Target, Halobacterial output domain-containing protein from Natrialbaceae: MATEHHRNDIGGNSSTDEQTYVFSPEKAPSLAVVEAVASASETDPTAIPPLYDAIEPDALDATFESASSQPGATRRVSFSYDGFDVTVDGGPAVTVTLE

Starting nanobody, numbered sequentially along the chain: QVQLQESGGGLVQPGGSLRLSCAASGFTSGKTALSWVRQAPGEGREWVSWINEDSGSTYYADSVKGRFTIARDNVKNTLYLLMDSLKSDDTAVYYCAKAVFPPRGGPGKIYWGQGTQVTVSS

Backbone model:
């Protein structure tokens, strides 16, 4: 069961193990997640597990495609992937937080 | 070594106006964006406005559309947020932020200012 949040939250400076990655607005969220995990793991993107083992990539991307059409709504999706607790936030940019 | 310093916050009555400024310095390479982010008491940070430096395209949160305007002065290297028709719900610390995206793709780096307080109260 996916948990969605309707606030435009972003990660800031972190004093914990949390890392926040921001991608340009045109980046697909599914690609952003893979690139964030690869960056955090210092690993080649081709060497990490396929995203579809954790979440359907097209469904993830579609969730954020329509977020700007709802007044005041910002999408947030959380799931586990490759040992991380992943949170994706919509907004002017795609934001991925790894815990 | 990007440095961002905000100014222009203060106390204002509902319906009032303020102009926030952010002096930016430091060189970066890659595509960049400048933005304002706010954090109200007990809330997470919220993107208020965003401007892509290469295209000039802008974003505004729905809660501020029609009331706030982001503007950039490339000569002075200064970002502005012009806030009109202020409401009590606009009370927050406002941060200037710069996003730097590498040219080959991958995650960007976000640089933050220290914030300036805006209080809208009768």

No experiment stands behind these structures or binding outcomes; all are computed predictions.

## W50S

W50S is predicted to make the binder less sticky toward the target than the starting nanobody, which remains the template. In CDR2, W50 rests against target loop residues P92 and A93. The mutant cannot be placed reliably, plausibly because serine is too small to cover that patch.

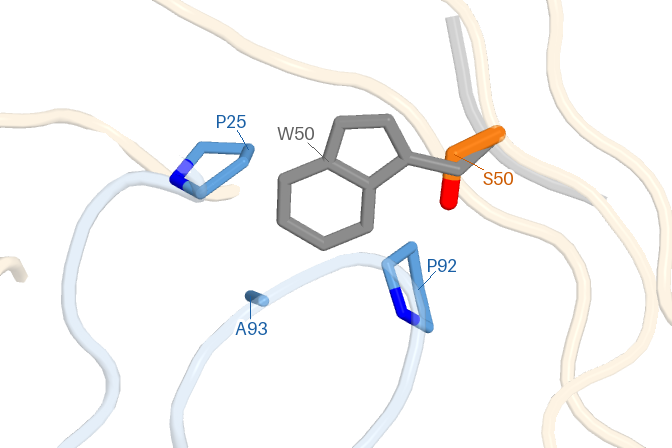
W50S laid onto the template's pose, with the old side chain in gray, the new one in orange and target P25, P92 and A93 in blue. These views use one predicted model apiece and draw its polar contacts as dashes; only those that persist from model to model count as bonds in the text.

## G108E

The G108E form is expected to grip the target less tightly. G108 in CDR3 makes a backbone-to-backbone hydrogen bond with target strand residue V22. No dependable pose emerges with glutamate, which may be too bulky where the chains come so close.

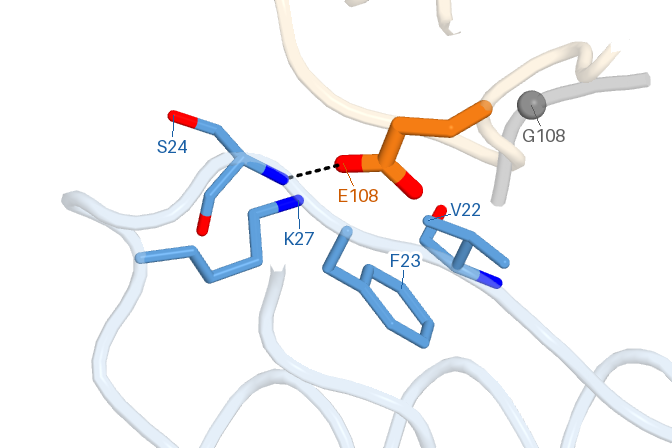
G108E beside target V22, F23, S24 and K27.

## Y59L

The binder bearing Y59L is modelled as engaging the target less tightly than the template does. Y59 in CDR2 lies against target G91 and P92. The mutant's placement is uncertain, but a flat ring may suit this loop better than branched leucine.

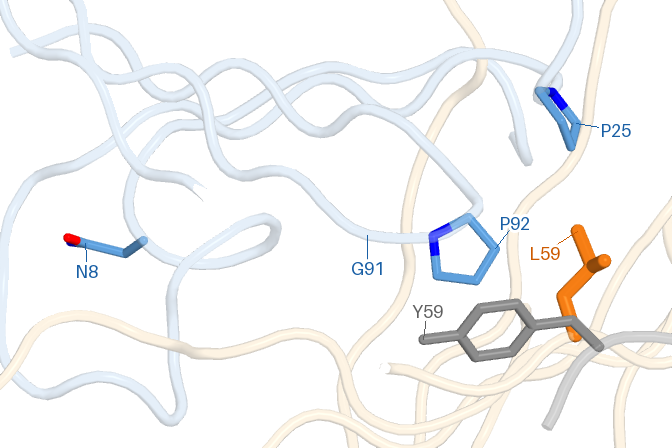
Y59L with target N8, P25, G91 and P92.

## G106N

G106N lowers the binder's predicted stickiness. The backbone of G106 in CDR3 hydrogen-bonds to target helix residue E35. With asparagine the binding mode is unresolved; the bond may depend on glycine's small size or backbone freedom.

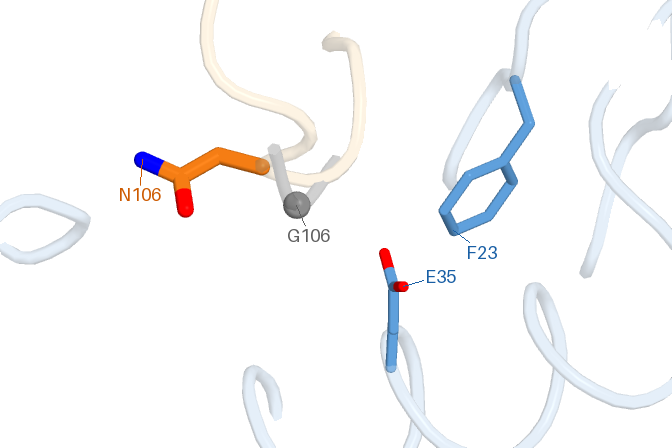
G106N near target F23 and E35.

## P107L

The P107L form is computed to grip the target about as tightly as the template. Although the pose shifts, leucine at this CDR3 position meets target Y21 and F23 as proline does, suggesting that either nonpolar side chain serves. The template keeps proline.

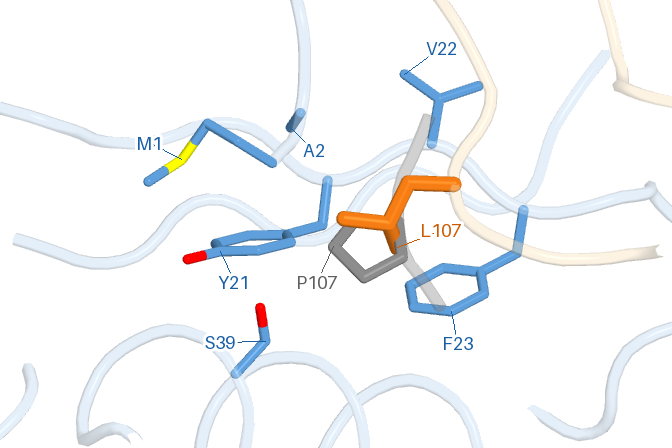
P107L among target residues including Y21, V22, F23 and S39.

## W50K+F101I+G108I

The binder bearing W50K+F101I+G108I is predicted to engage less tightly than the template. The changes replace the tryptophan on target P92 and A93, the CDR3 phenylalanine on target V22, F23 and S24, and the glycine bonded to target V22. No trustworthy pose results, and the three effects cannot be separated.

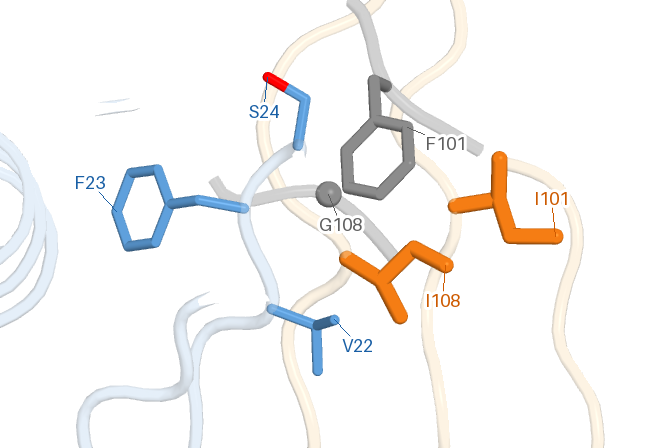
G108I and F101I beside target V22, F23 and S24.

## Y59W

Y59W renders the binder stickier in the prediction, and this mutant becomes the template. In a shifted pose, tryptophan keeps the contacts with target G91 and P92 and adds a hydrogen bond to the backbone of target P71. Its broader ring and its NH donor may both help.

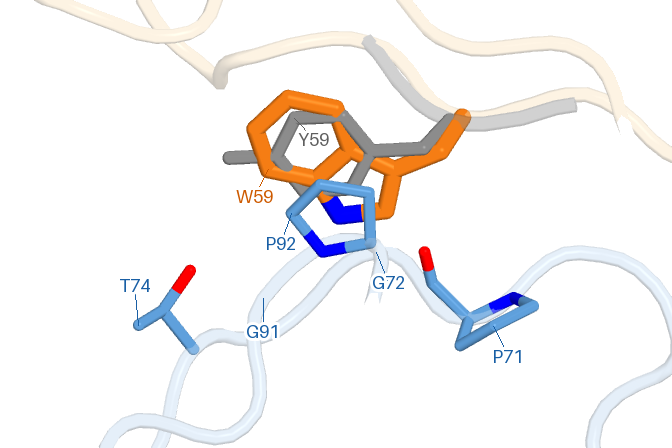
Y59W, with the old binder laid onto the new pose, near target P71, G72, T74, G91 and P92.

## A99L

The A99L form is expected to grip the target more tightly and is carried forward. A99 in CDR3 makes no consistent contact, whereas leucine reaches target V22, which binder framework residue W47 now touches too. The longer side chain probably fills a gap beside this valine.

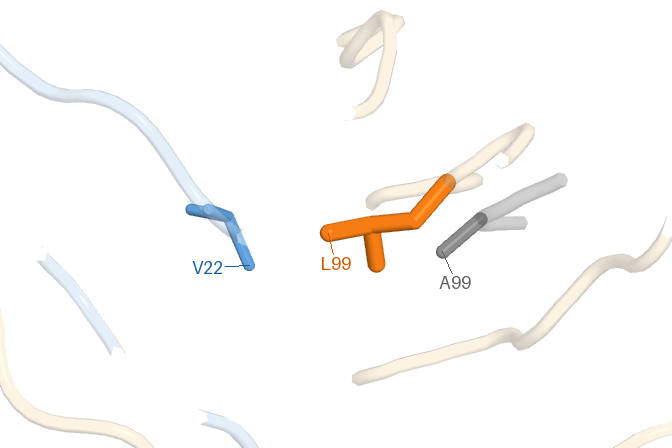
A99L next to target V22.

## K31I+W50S+G108A

The binder bearing K31I+W50S+G108A is computed to engage far less tightly than the template. Beforehand, K31 in CDR1 forms a salt bridge with target E26, binder W50 covers target P25, P92 and A93, and binder G108 bonds to target V22. The mutant finds no reliable placement. W50S is a suspect, being unfavorable alone, but the other changes may contribute.

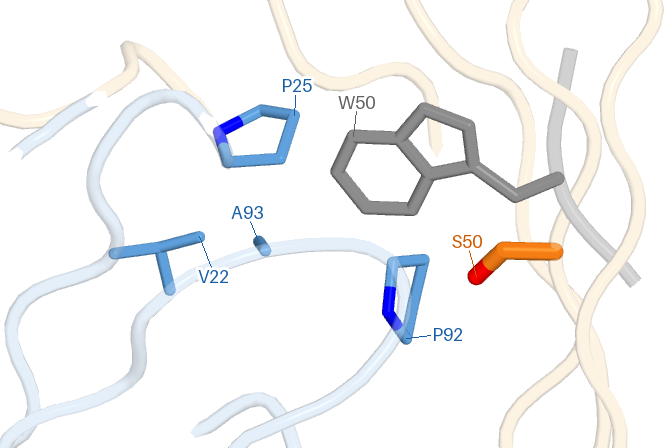
W50S with target V22, P25, P92 and A93.

## F101Y

F101Y is predicted to leave the binder far less sticky. Binder F101 sits against target V22, F23 and S24, and tyrosine adds only a hydroxyl. That group may lack room or a hydrogen-bond partner, though without a dependable pose the contacts cannot explain so large a loss.

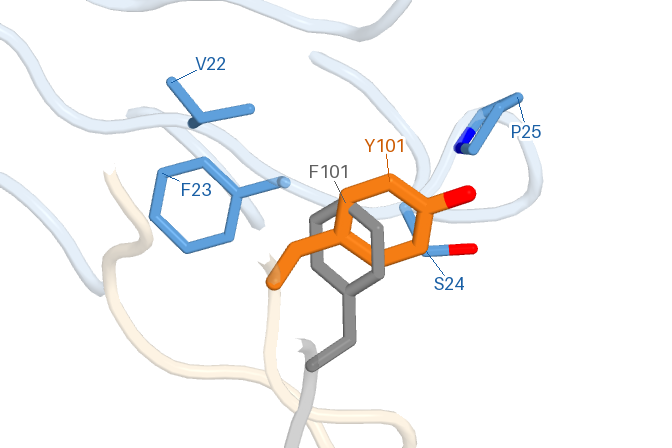
F101Y beside target V22, F23, S24 and P25.

## L99F+G105Y+G108A

The L99F+G105Y+G108A form is modelled as gripping more tightly and becomes the template. All three changes lie in CDR3. Phenylalanine keeps leucine's contact with target V22, and alanine preserves the backbone hydrogen bond to it. Where binder G105 only grazes target K27 and E35, tyrosine lies against target E35 and P45, and the backbone of binder R104 gains a hydrogen bond to target K27. The tyrosine's added surface is a plausible contributor, but no change is isolated here.

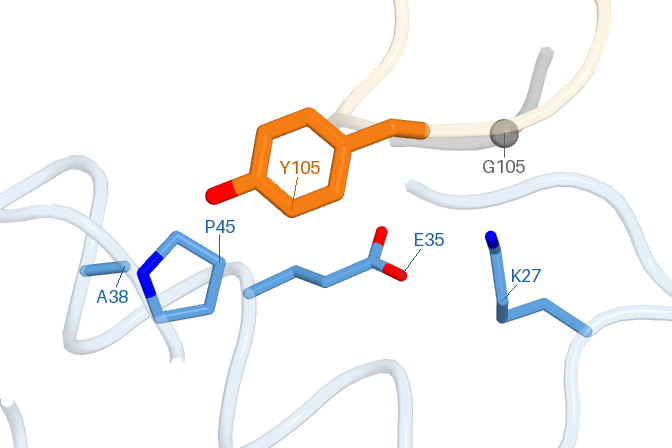
G105Y with target K27, E35, A38 and P45.

## K31Q

The binder bearing K31Q is expected to engage about as tightly as the template, which keeps its lysine. Glutamine gives up the salt bridge with target E26 and merely brushes target S24. The charge pair seems to add little, perhaps because water competes for both partners.

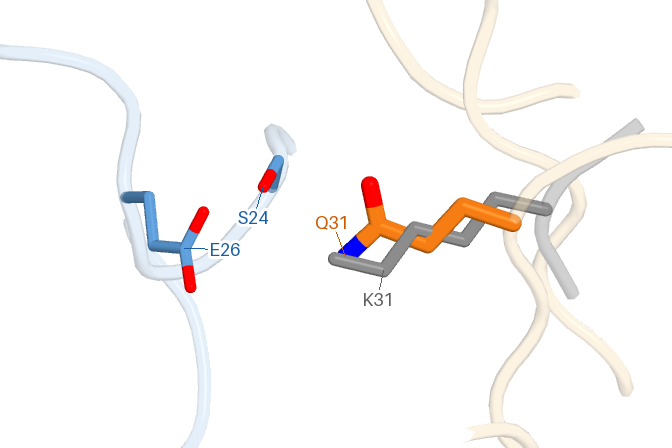
K31Q near target S24 and E26.

## N52Y+F99Y+Y105K

N52Y+F99Y+Y105K reduces the binder's computed stickiness. In CDR2, N52 hardly reaches target P25, while tyrosine contacts target P25 and P92 and hydrogen-bonds to the latter's backbone. Binder Y99 stays on target V22, where binder A108 now packs as well. However, binder K105 only skims target K27 and E35, giving up tyrosine's packing against target E35 and P45.

The pose shifts, and binder V37 loses target I10, binder W59 loses target G91, and binder D62 loses its hydrogen bond to target G72. The losses apparently outweigh the gains, with no single change clearly responsible.

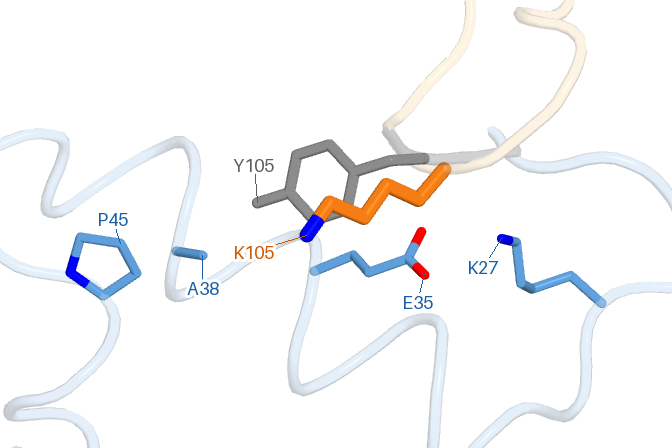
Y105K beside target K27, E35, A38 and P45.

## K31Y+W50S+Y105G

The K31Y+W50S+Y105G form is predicted to grip far less tightly. It removes the lysine paired with target E26, the ring on target P92 and A93, and the ring on target E35 and P45, and its placement is unresolved. Stripping two aromatic contacts together is a likely cause, though each change's share is unknown.

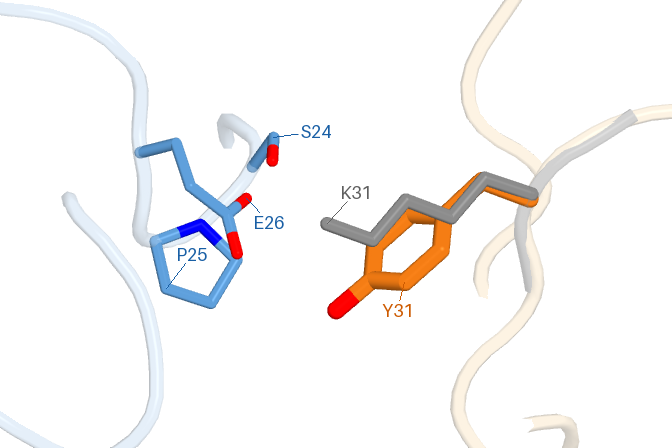
K31Y laid onto the template's pose, with target S24, P25 and E26.

## W59Y

The binder bearing W59Y is modelled as engaging less tightly than the template. Tryptophan covers target G91 and P92; in a shifted pose, tyrosine meets target P25, E26 and P92 and hydrogen-bonds to that glutamate. Binder W47 gains contacts with target G91, A93 and T95, but binder K31 loses its salt bridge and binder R104 its backbone bond to target K27. The result agrees with the earlier preference for tryptophan.

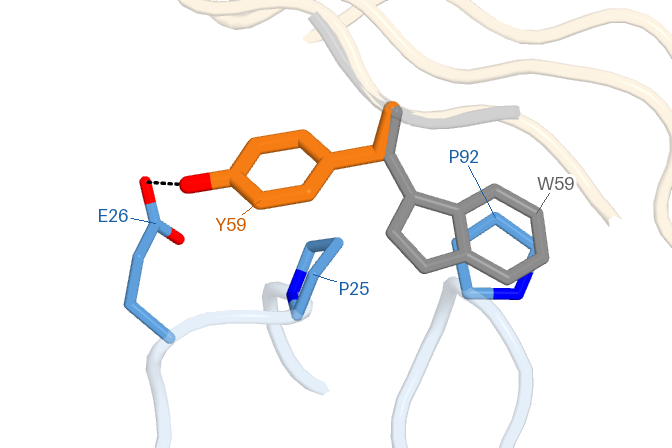
W59Y, with the old binder laid onto the new pose, near target P25, E26 and P92.

## K31T

K31T is expected to leave the binder about as sticky as before, and the template is unchanged. Threonine makes no lasting contact, so the salt bridge with target E26 goes, as does the hydrogen bond from binder D62 to target G72. Neither appears essential.

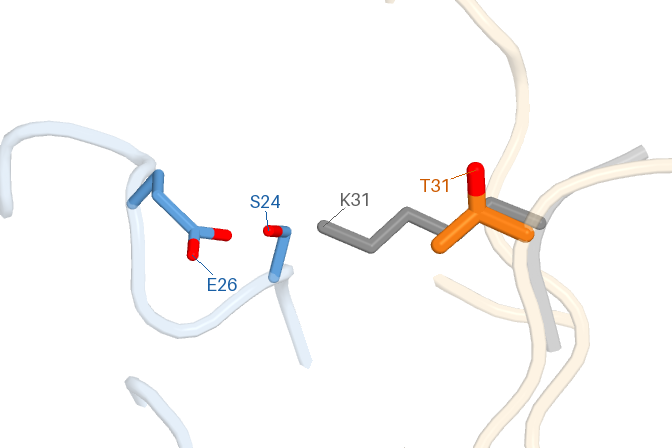
K31T beside target S24 and E26.

## K31R+W59Y+Y105D

The K31R+W59Y+Y105D form is computed to grip far less tightly. Arginine keeps the salt bridge with target E26, while binder Y59 touches target P92 but not G91. Aspartate pairs with target K27 yet presses against the like-charged target E35. The pose shifts, and binder D62 and R104 lose their hydrogen bonds to target G72 and K27. Charge repulsion may compound the cost of W59Y.

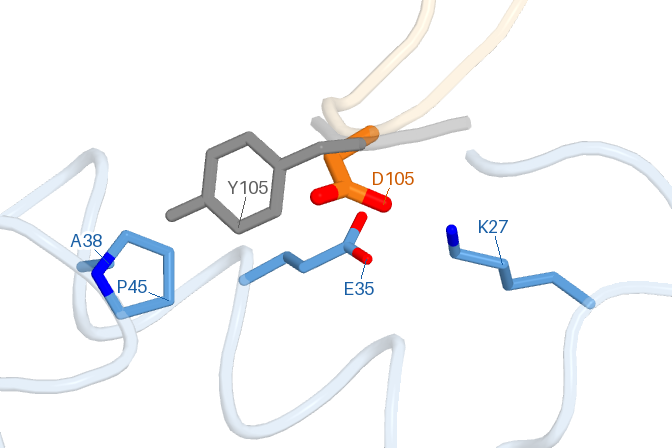
Y105D with target K27, E35, A38 and P45.

## The final template and what the target favors

The best design overall carries Y59W+A99F+G105Y+G108A and is predicted to bind far more tightly than the starting nanobody, with a confidently modelled interface.

Final sequence: QVQLQESGGGLVQPGGSLRLSCAASGFTSGKTALSWVRQAPGEGREWVSWINEDSGSTWYADSVKGRFTIARDNVKNTLYLLMDSLKSDDTAVYYCAKFVFPPRYGPAKIYWGQGTQVTVSS

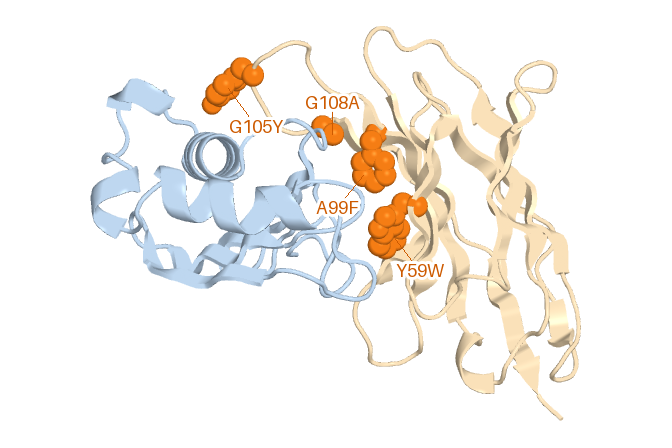
The whole final complex, with the target in pale blue, the binder in pale orange and side chains that differ from the start as orange spheres.

The predictions favor a binder that covers two target patches with aromatic and nonpolar side chains. On the target's G91–A93 loop, they favor tryptophan at binder positions 50 and 59. Along the target's Y21–F23 strand, they favor leucine or phenylalanine at binder position 99, phenylalanine at 101, and proline or leucine at 107. Small residues suit the binder's backbone hydrogen bonds: glycine at 106, and glycine or alanine at 108.

Binder Y105 appears to suit target E35 and P45, although it is only varied alongside other changes. Binder framework residues V37, R45, W47 and W112 surround target I10, but their preferences are untested. Binder position 31 accepts glutamine or threonine in place of lysine.

In the binder, the predictions argue against serine at 50, smaller side chains at 59, a ring hydroxyl at 101, asparagine at 106 and glutamate at 108. Less certainly, they also disfavor other bulky residues at 108 and a charge at 105, especially a negative one beside target E35.